Designing an antibody Fv against a Streptomyces griseoruber HTH protein

The target is a DNA-binding helix-turn-helix (HTH) domain-containing protein from Streptomyces griseoruber. The site lies toward the C-terminal end of the sequence, across several helices and a short loop. Everything said here about binding comes from computed structures and outcomes, with nothing measured.

Target: MPSEDIRELVTALAPRPAPGQPPLTWTLDALRALERHPWAGNVTELAHLVRALAEHRRATGPVRRAELPDPVREGPASRPLSPTEHAERAAILEALHAHGGNRARTAAALGIARATLYRKLRGYRV

Starting Fv: VH: EVQLEESGGGLVTPGGSLRLSCAASGYTFSDSAMSWVRQTPEKRLEWVAFISADSSFKSYPDTVKGRFTISRDDAKNTLYLQMSSLQSEDTAMYYCTRLKNDQDDYWGRGTTLTVSS VL: QAVVTQESALTTSPGETVTLTCRSSTGAITEDHTVNWVQEKPDHLFTGLIGADNKRHAGVPVRFSGSLIGGKAALTITGAQTEDEAIYFCALLFVGFPVFGGGTKLTVL

Backbone model:
């Protein structure tokens, strides 16, 4: 399942909120954790997660990464990054910070395509 | 036509300082990230500095970090490399390059730096 | 740090097809990587040949093509010309810095 589809899917799968309750929203860290998870091949698993959060959540505000179940929150087991990969990840984070998290402006300033930046962010779990 | 022209190279003794310049024309200079790349006497290419289009991000390899500073003057369409504490292993032909759309698409003709006693 | 490795020298003849390769010490090169190919001719004339997604730069002859073969990046010259005698560098572009290969000296006899 392409990672871009996850953000659209969680919006579509969210149950209508009860009267007087705000709809579910997500922090960027939570969305990225959802995108990293392999979702064993179907939408049903994701739908169960979204429903469980809607029914049992006690926190207010956007769903944070810490609220996700362990397999999703932690993602697949992390592999060690090489020194070159650490350097690249640090460069991406510094450039994003300089542009207030704006991915399109960051990619343009760095001279790379947006698709390249998105691919790097996903690979580094940023 | 995009043109990049380096200047300011020369002979310097170890520990010395020098500033290289790269004059750019044929494109909107402020829209492109730029780099300095050097070719050693052994014909190896080594990246030495990167600057983003808006100068908000700069990076250097550990071999030159703290000694080299990349900068740009968009009003003059000019890229700079300020070098200090020069060592013999800094001897090389220095090129400026433009990075656009994931490509180092244009290179200058280079300027020679020789660090020798 | 990543080391990018190329053949040091190759010899071909006019009209022949020759393939130059580029490999990374960090693992297989895939379509998720950004690879550039650059030609150096005398005197210190560097020309970008192939960029991201194996796109030829404007003005580069169609005989130059980029591809991925067996976890390596490859530059193929189909129908080599005597003017193709040059040094060819590949670069693996990490965000904020490229890593260059050692270059392949191509001789066309």
């Amino acid at each position: 399942m392409p990672s871009e589809d996850i953000r659209e899917l969680v919006t579509a799968l969210a149950p209508r909120p009860a009267p007087g309750q705000p709809p579910l929203t997500w922090t960027l860290d939570a969305l990225r954790a959802l995108e990293r998870h392999p979702w064993a091949g179907n939408v049903t698993e994701l739908a169960h997660l979204v429903r469980a959060l809607a029914e049992h959540r006690r926190a207010t505000g956007p769903v944070r990464r810490a609220e996700l179940p362990d397999p999703v929150r932690e993602g697949p087991a992390s592999r060690p990054l090489s020194p070159t990969e650490h350097a690249e990840r640090a460069a991406i984070l510094e450039a994003l910070h300089a542009h207030g998290g704006n991915r399109a402006r960051t990619a343009a300033a760095l001279g790379i395509a947006r698709a390249t930046l998105y691919r790097k962010l996903r690979g580094y779990r940023v | 036509e995009v043109q990049l022209e380096e200047s300011g190279g020369g002979l310097v003794t170890p520990g010395g300082s020098l500033r290289l310049s790269c004059a750019a024309s044929g494109y909107t200079f402020s829209d492109s990230a730029m780099s300095w790349v050097r070719q050693t006497p052994e014909k190896r290419l080594e990246w030495v500095a990167f600057i983003s289009a808006d100068s908000s991000f700069k990076s250097y390899p550990d071999t030159v970090k703290g000694r080299f500073t990349i900068s740009r003057d968009d009003a003059k369409n000019t890229l700079y490399l300020q070098m200090s504490s020069l060592q013999s292993e800094d001897t090389a032909m220095y090129y400026c390059t433009r990075l656009k759309n994931d490509q180092d698409d244009y290179w200058g003709r280079g300027t020679t730096l020789t660090v020798s006693s | 740090q990543a080391v990018v490795t190329q053949e040091s020298a190759l010899t071909t003849s006019p009209g022949e097809t020759v393939t130059l390769t580029c490999r990374s010490s960090t693992g297989a090169i895939t379509e998720d990587h950004t690879v550039n190919w650059v030609q150096e001719k005398p005197d210190h004339l560097f020309t970008g040949l192939i960029g991201a997604d194996n796109k030829r730069h404007a003005g580069v002859p169609v005989r130059f093509s980029g591809s991925l073969i067996g976890g390596k990046a490859a530059l193929t010259i189909t129908g080599a010309q005597t003017e193709d005698e040059a040094i060819y560098f590949c670069a693996l572009l990490f965000v904020g810095f490229p890593v260059f290969g050692g270059g392949t000296k191509l001789t066309v006899l």

H: and L: mark the binder's heavy and light chains, and unprefixed residues are the target's. Numbering is sequential along each chain. Each candidate is compared with its parent, the best design so far.

At the start, CDR-H2 lies against Ala109 and Leu110, while CDR-H3 hydrogen-bonds to the loop from Gly111 to Ala113. CDR-L3 covers the helix around Thr84 and Glu88, and L:Asp32 forms a salt bridge with Arg119.

H:Gln103 to Ser is expected to lower affinity sharply. Neither side chain holds a steady target contact, but neighbouring H:Asp102 loses its hydrogen bonds to the Gly111 and Ala113 backbone, and H:Ala53 loses its packing against Ala109. This suggests an indirect effect through the shape of CDR-H3. The starting design remains the parent.

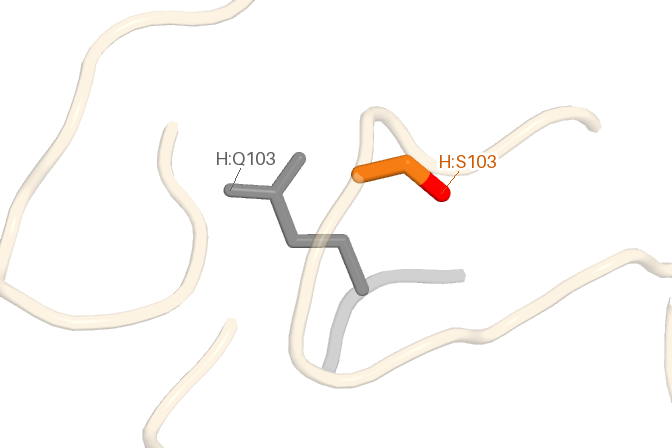
H:Gln103 to Ser, with no target residue near enough to draw; close-ups show old side chains in gray, new ones in orange and target residues in blue. The close-ups each come from a single predicted structure, whose polar contacts are dashed; the text follows the consensus of the predictions, so the two can differ.

Under H:Asp31 to Glu, H:Ser52 to Ala, H:Phe57 to Leu and H:Leu99 to Ile, predicted binding is better. The smaller H:Leu57 keeps Ala91 and Glu94 but gives up Ala95 and Leu110. The other three keep their respective contacts, grazing Ala108 and resting on Ala109 and Gly111, while H:Ser56 loses its hydrogen bond to His99. These contacts do not explain the gain, and no single mutation can be credited. All four carry forward.

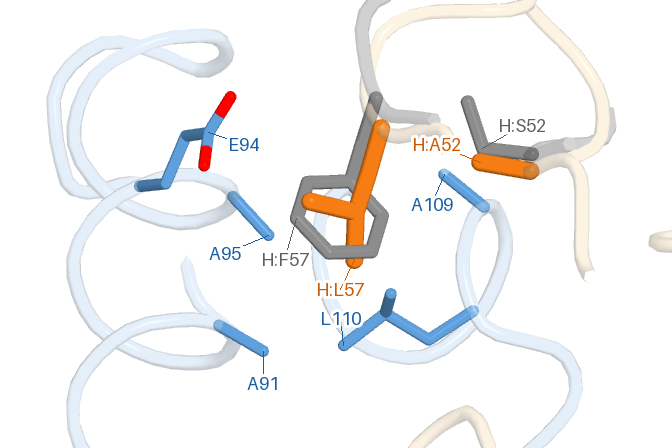
H:Phe57 to Leu and H:Ser52 to Ala, with Ala91, Glu94, Ala95, Ala109 and Leu110.

When H:Asp54 to Lys, H:Leu57 to Arg, H:Ile99 to Leu and L:Phe94 to Tyr are introduced, the modelled complex is far weaker, with no reliable pose. In the parent, H:Asp54 hydrogen-bonds to His99 and H:Leu57 lies on Ala91 and Glu94. Two long cationic side chains may fit poorly there, though the cause is not isolated. The parent stays.

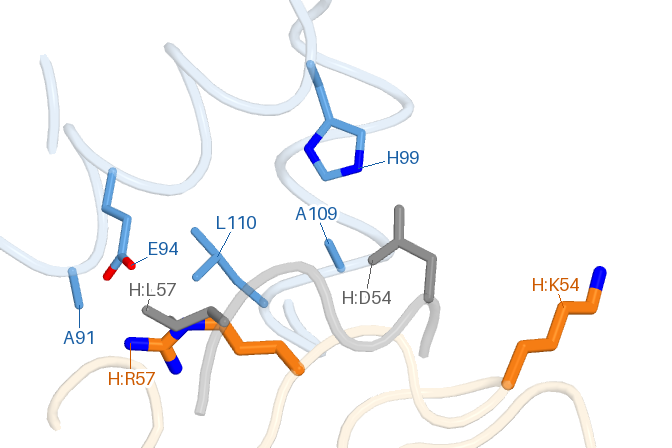
H:Leu57 to Arg and H:Asp54 to Lys, near Ala91, Glu94 and His99.

Checked in silico, H:Lys100 to Glu with H:Asp102 to Trp looks like a large downgrade. H:Glu100 only grazes Gly111, as the lysine does. The tryptophan keeps the backbone bond to Gly111 and reaches Lys120, but loses the aspartate's hydrogen bonds to Ala113 and Thr116. Extra bulk seems a poor substitute for those bonds, and the pair is dropped.

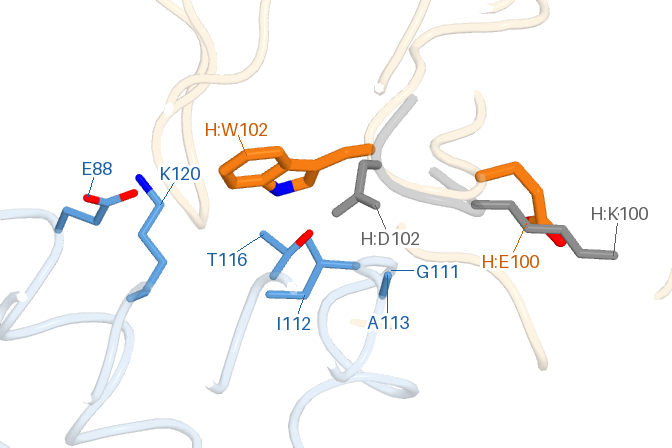
H:Asp102 to Trp and H:Lys100 to Glu, near Gly111, Ala113, Thr116 and Lys120.

Predicted binding after H:Ala52 to Gly and L:Phe97 to Leu deteriorates greatly. Without its methyl group, H:Gly52 scarcely reaches Ala109. The L:Phe97 ring spans Thr84, Ala87 and Glu88, whereas leucine meets only Thr84. Thinner packing at both places is a plausible cause, and neither mutation is kept.

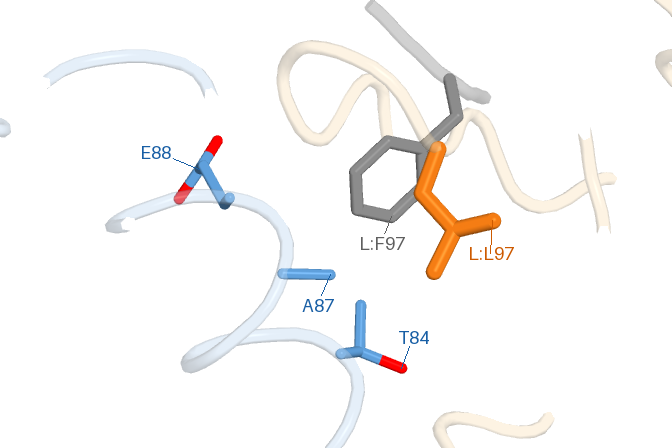
L:Phe97 to Leu, with Thr84, Ala87 and Glu88.

If the binder is given L:Glu31 to Met, it is predicted to bind much as before. Charged or not, this CDR-L1 residue only brushes Arg119, so it probably contributes little. The parent stands.

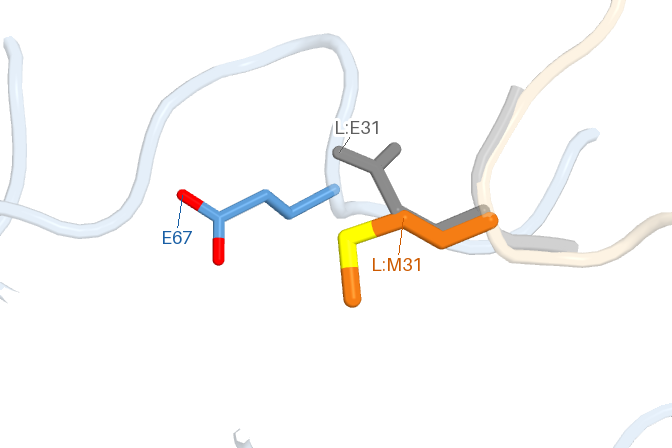
L:Glu31 to Met, with Glu67.

L:Glu31 to Asp with L:Asp53 to Glu is expected to leave affinity about intact. Both swaps conserve charge, the first at the fringe of Arg119 and the second at a CDR-L2 position with no lasting target contact. Neither is adopted.

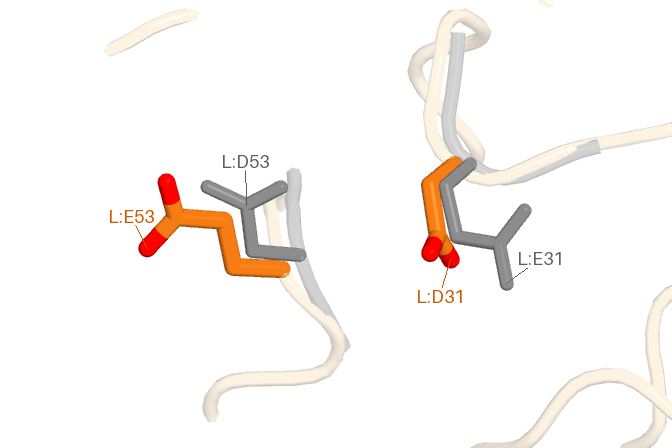
L:Glu31 to Asp and L:Asp53 to Glu, with no target residue in range.

Under L:Phe94 to Tyr alone, computed binding is essentially unaffected. Either ring lies against Thr84 and Glu88, so the hydroxyl appears tolerated. The earlier loss in a candidate containing this mutation therefore more likely stems from its heavy-chain changes. The parent keeps phenylalanine.

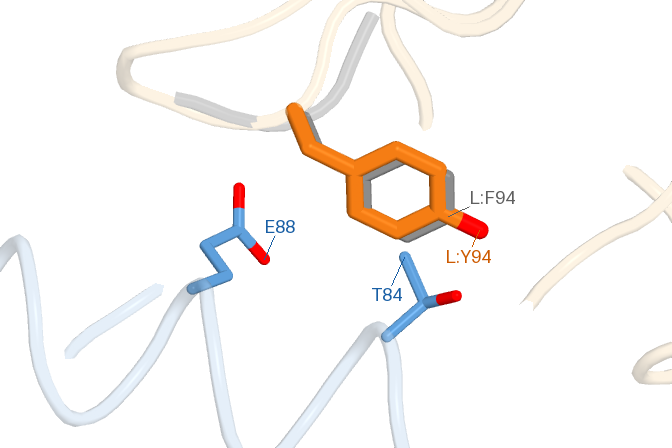
L:Phe94 to Tyr, with Thr84 and Glu88.

When H:Ala52 to Leu, H:Asp54 to Asn, H:Ser56 to Thr and H:Asn101 to Gly are introduced, the predicted complex is far weaker and its pose uncertain. Leucine may crowd Ala109 where alanine fits, and glycine may loosen the backbone that bonds to Gly111. The hydrogen bond from H:Asp54 to His99 could also suffer. These remain guesses, and the set is discarded.

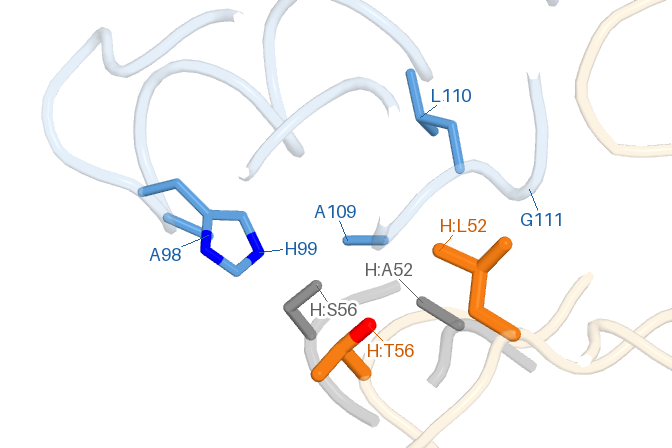
H:Ala52 to Leu and H:Ser56 to Thr, near Ala98, His99 and Ala109.

In silico, H:Leu57 to Ile with H:Lys100 to Leu looks like a wash. Isoleucine keeps Glu94 and trades Ala91 for Ala95 and Leu110. H:Leu100 settles against Gly111, while H:Asn101 and H:Asp102 gain packing on the loop but lose their backbone bonds to that glycine. Gains and losses may cancel, and the parent is unchanged.

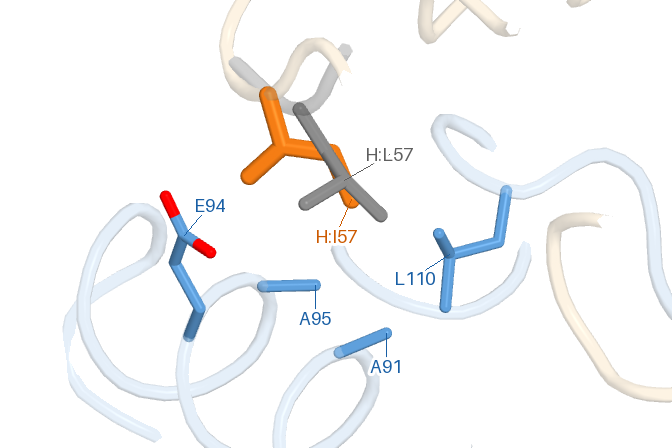
H:Leu57 to Ile, with Ala91, Glu94, Ala95 and Leu110.

Modelled binding after H:Ala53 to Trp, H:Asp54 to Asn, H:Leu57 to Phe and L:Asp32 to Tyr deteriorates severely, leaving no trustworthy pose. Tryptophan may be too large where H:Ala53 meets Ala109 backbone to backbone, and tyrosine removes a negative charge beside Arg119. The effects cannot be separated, and all four are dropped.

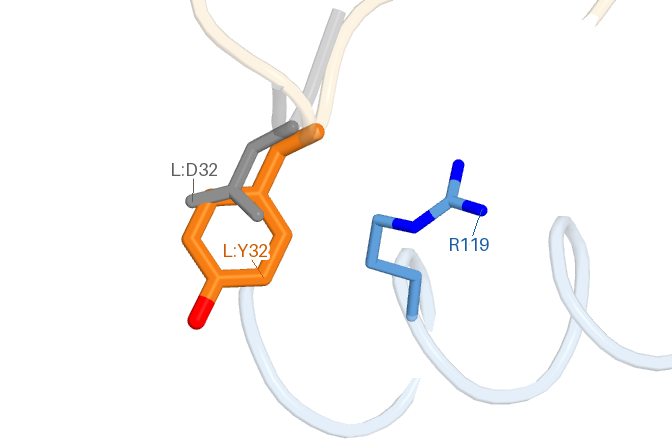
L:Asp32 to Tyr beside Arg119, with the candidate laid onto the parent's pose.

Given H:Phe50 to Ile and L:Phe97 to Thr, the binder is predicted to bind worse. H:Ile50 loses the ring's contact with Leu110, and L:Thr97 keeps Ala87 but not Thr84 or Glu88. The shorter, branched side chains seem unable to cover the same surface, so the parent keeps both rings.

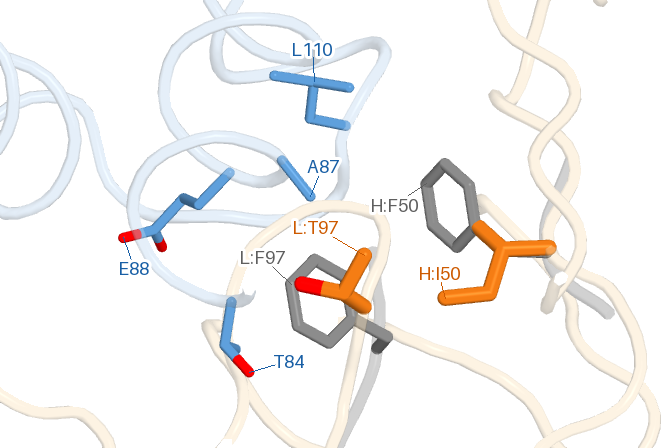
L:Phe97 to Thr and H:Phe50 to Ile, with Thr84, Ala87, Glu88 and Leu110.

H:Phe50 to Tyr with L:Phe94 to Thr is expected to lower affinity greatly. Tyrosine stays on Leu110 and adds a hydrogen bond to its backbone, but threonine loses Thr84 and holds only Glu88. Packing against Ala109, Glu94 and Arg119 also falls away elsewhere, suggesting that one or both mutations shift how the Fv sits. Neither carries forward.

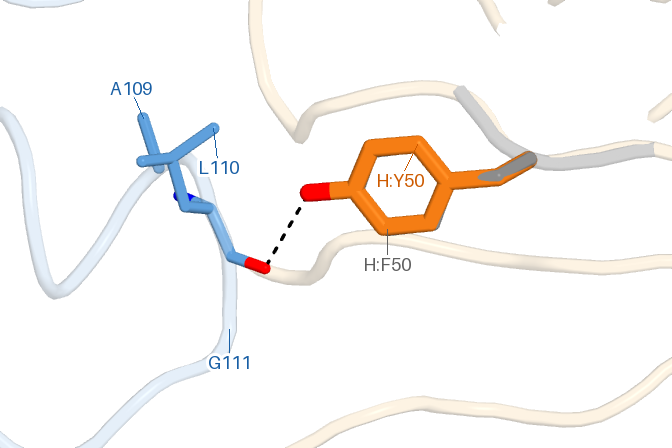
H:Phe50 to Tyr, with Ala109, Leu110 and Gly111.

Under H:Lys100 to Leu and L:Gly96 to Ala, predicted binding is better. H:Leu100 again rests on Gly111 and H:Asn101 on Ile112, and the two backbone bonds to Gly111 are again lost. L:Ala96 just reaches Ala91, where glycine has no steady contact. Alanine may stiffen CDR-L3, but neither mutation is tested alone. This candidate becomes the parent.

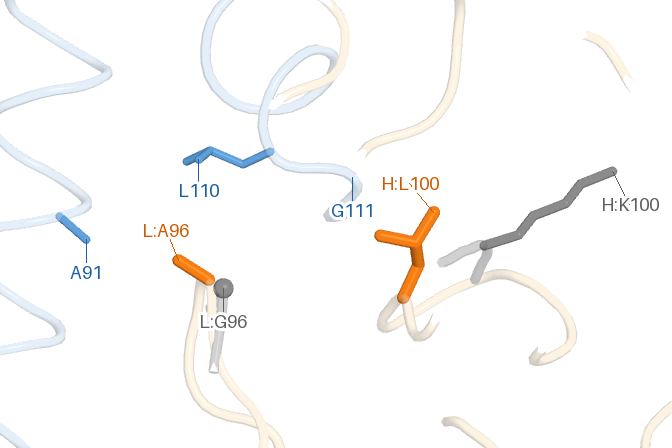
H:Lys100 to Leu and L:Gly96 to Ala, with Ala91, Leu110 and Gly111.

When H:Asp104 to Met is introduced, the modelled complex is tighter. Neither residue steadily touches the target, yet H:Asn101 and H:Asp102 regain their backbone bonds to Gly111, and H:Ile99 replaces H:Leu100 against it. Some packing on Ala91 and Ile112 is lost. The mutation probably acts through the conformation of CDR-H3, and it is kept.

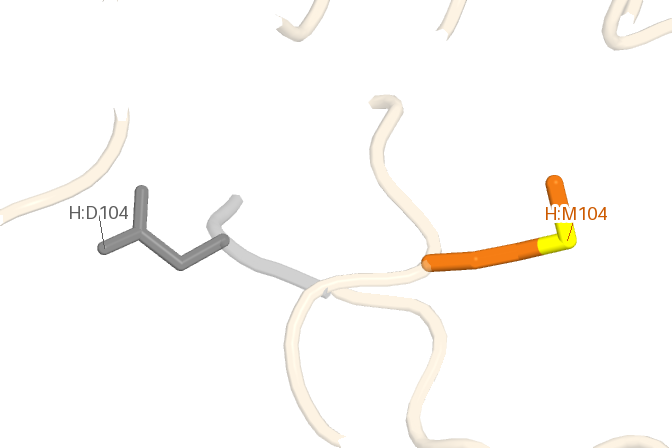
H:Asp104 to Met, with no target residue close enough to show.

Checked in silico on this parent, H:Gln103 to Ser looks roughly neutral. The position still lacks a steady target contact, but this time H:Asp102 keeps its hydrogen bonds. The large penalty in the starting design thus appears to depend on the surrounding sequence. Glutamine stays.

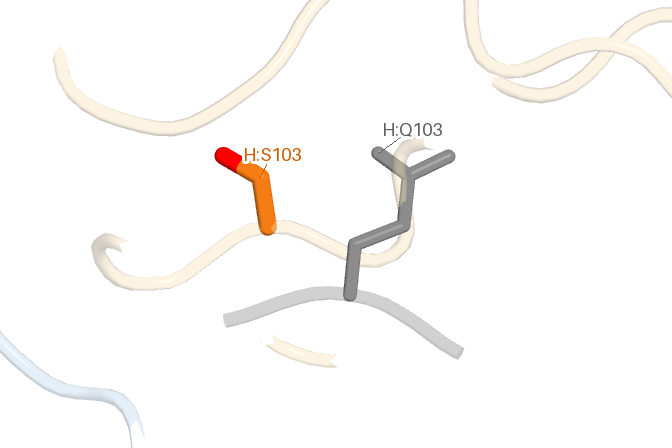
H:Gln103 to Ser, with no target residue nearby to draw.

Predicted binding after L:His57 to Asn remains comparable. Neither side chain at this CDR-L2 position engages the target steadily, and although H:Leu57 regains Ala91, no clear benefit follows. The mutation is not adopted.

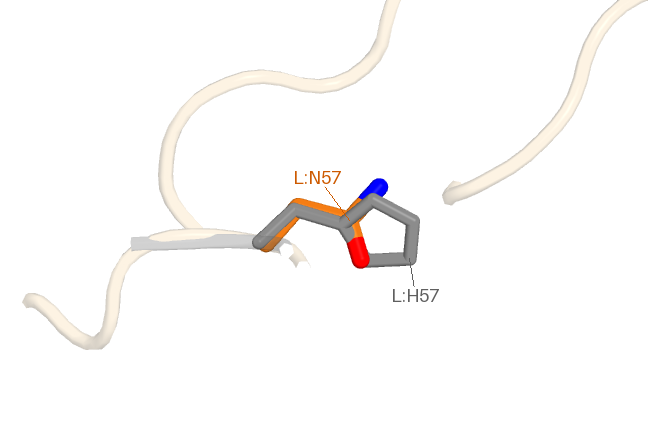
L:His57 to Asn, with no target residue in range.

The best design overall carries H:Asp31 to Glu, H:Ser52 to Ala, H:Phe57 to Leu, H:Leu99 to Ile, H:Lys100 to Leu, H:Asp104 to Met and L:Gly96 to Ala. It is predicted to bind far better than the start, with a confidently modelled interface.

Final Fv: VH: EVQLEESGGGLVTPGGSLRLSCAASGYTFSESAMSWVRQTPEKRLEWVAFIAADSSLKSYPDTVKGRFTISRDDAKNTLYLQMSSLQSEDTAMYYCTRILNDQMDYWGRGTTLTVSS VL: QAVVTQESALTTSPGETVTLTCRSSTGAITEDHTVNWVQEKPDHLFTGLIGADNKRHAGVPVRFSGSLIGGKAALTITGAQTEDEAIYFCALLFVAFPVFGGGTKLTVL

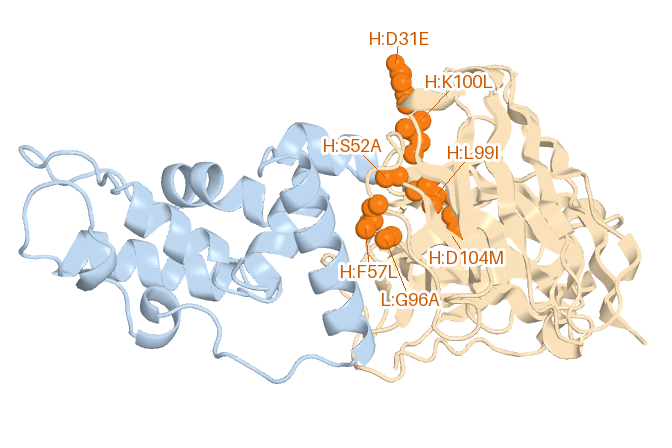
The final complex, with the target pale blue, the binder pale orange and side chains that differ from the start as orange spheres.

Against this target, the predictions favor a CDR-H3 that pairs its backbone with Gly111 and offers the small, polar H:Asp102 to Ala113 and Thr116. Methionine is preferred to aspartate at H:104, despite having no steady contact. They also favor aromatic rings at H:50 against Leu110 and at L:94 and L:97 against Thr84 and Glu88, with tyrosine acceptable at L:94. The best design has alanines at H:52 and H:53 beside Ala109, an aliphatic H:57 on Glu94, L:Val95 bonded to Glu88, and aspartates at H:54 and L:32 facing His99 and Arg119.

The predictions argue against bulk or positive charge at the CDR-H2 tip, glycine at H:52, tryptophan at H:102, and smaller side chains in place of the three rings. These warnings all come from candidates with several mutations, so each is tentative for any single position.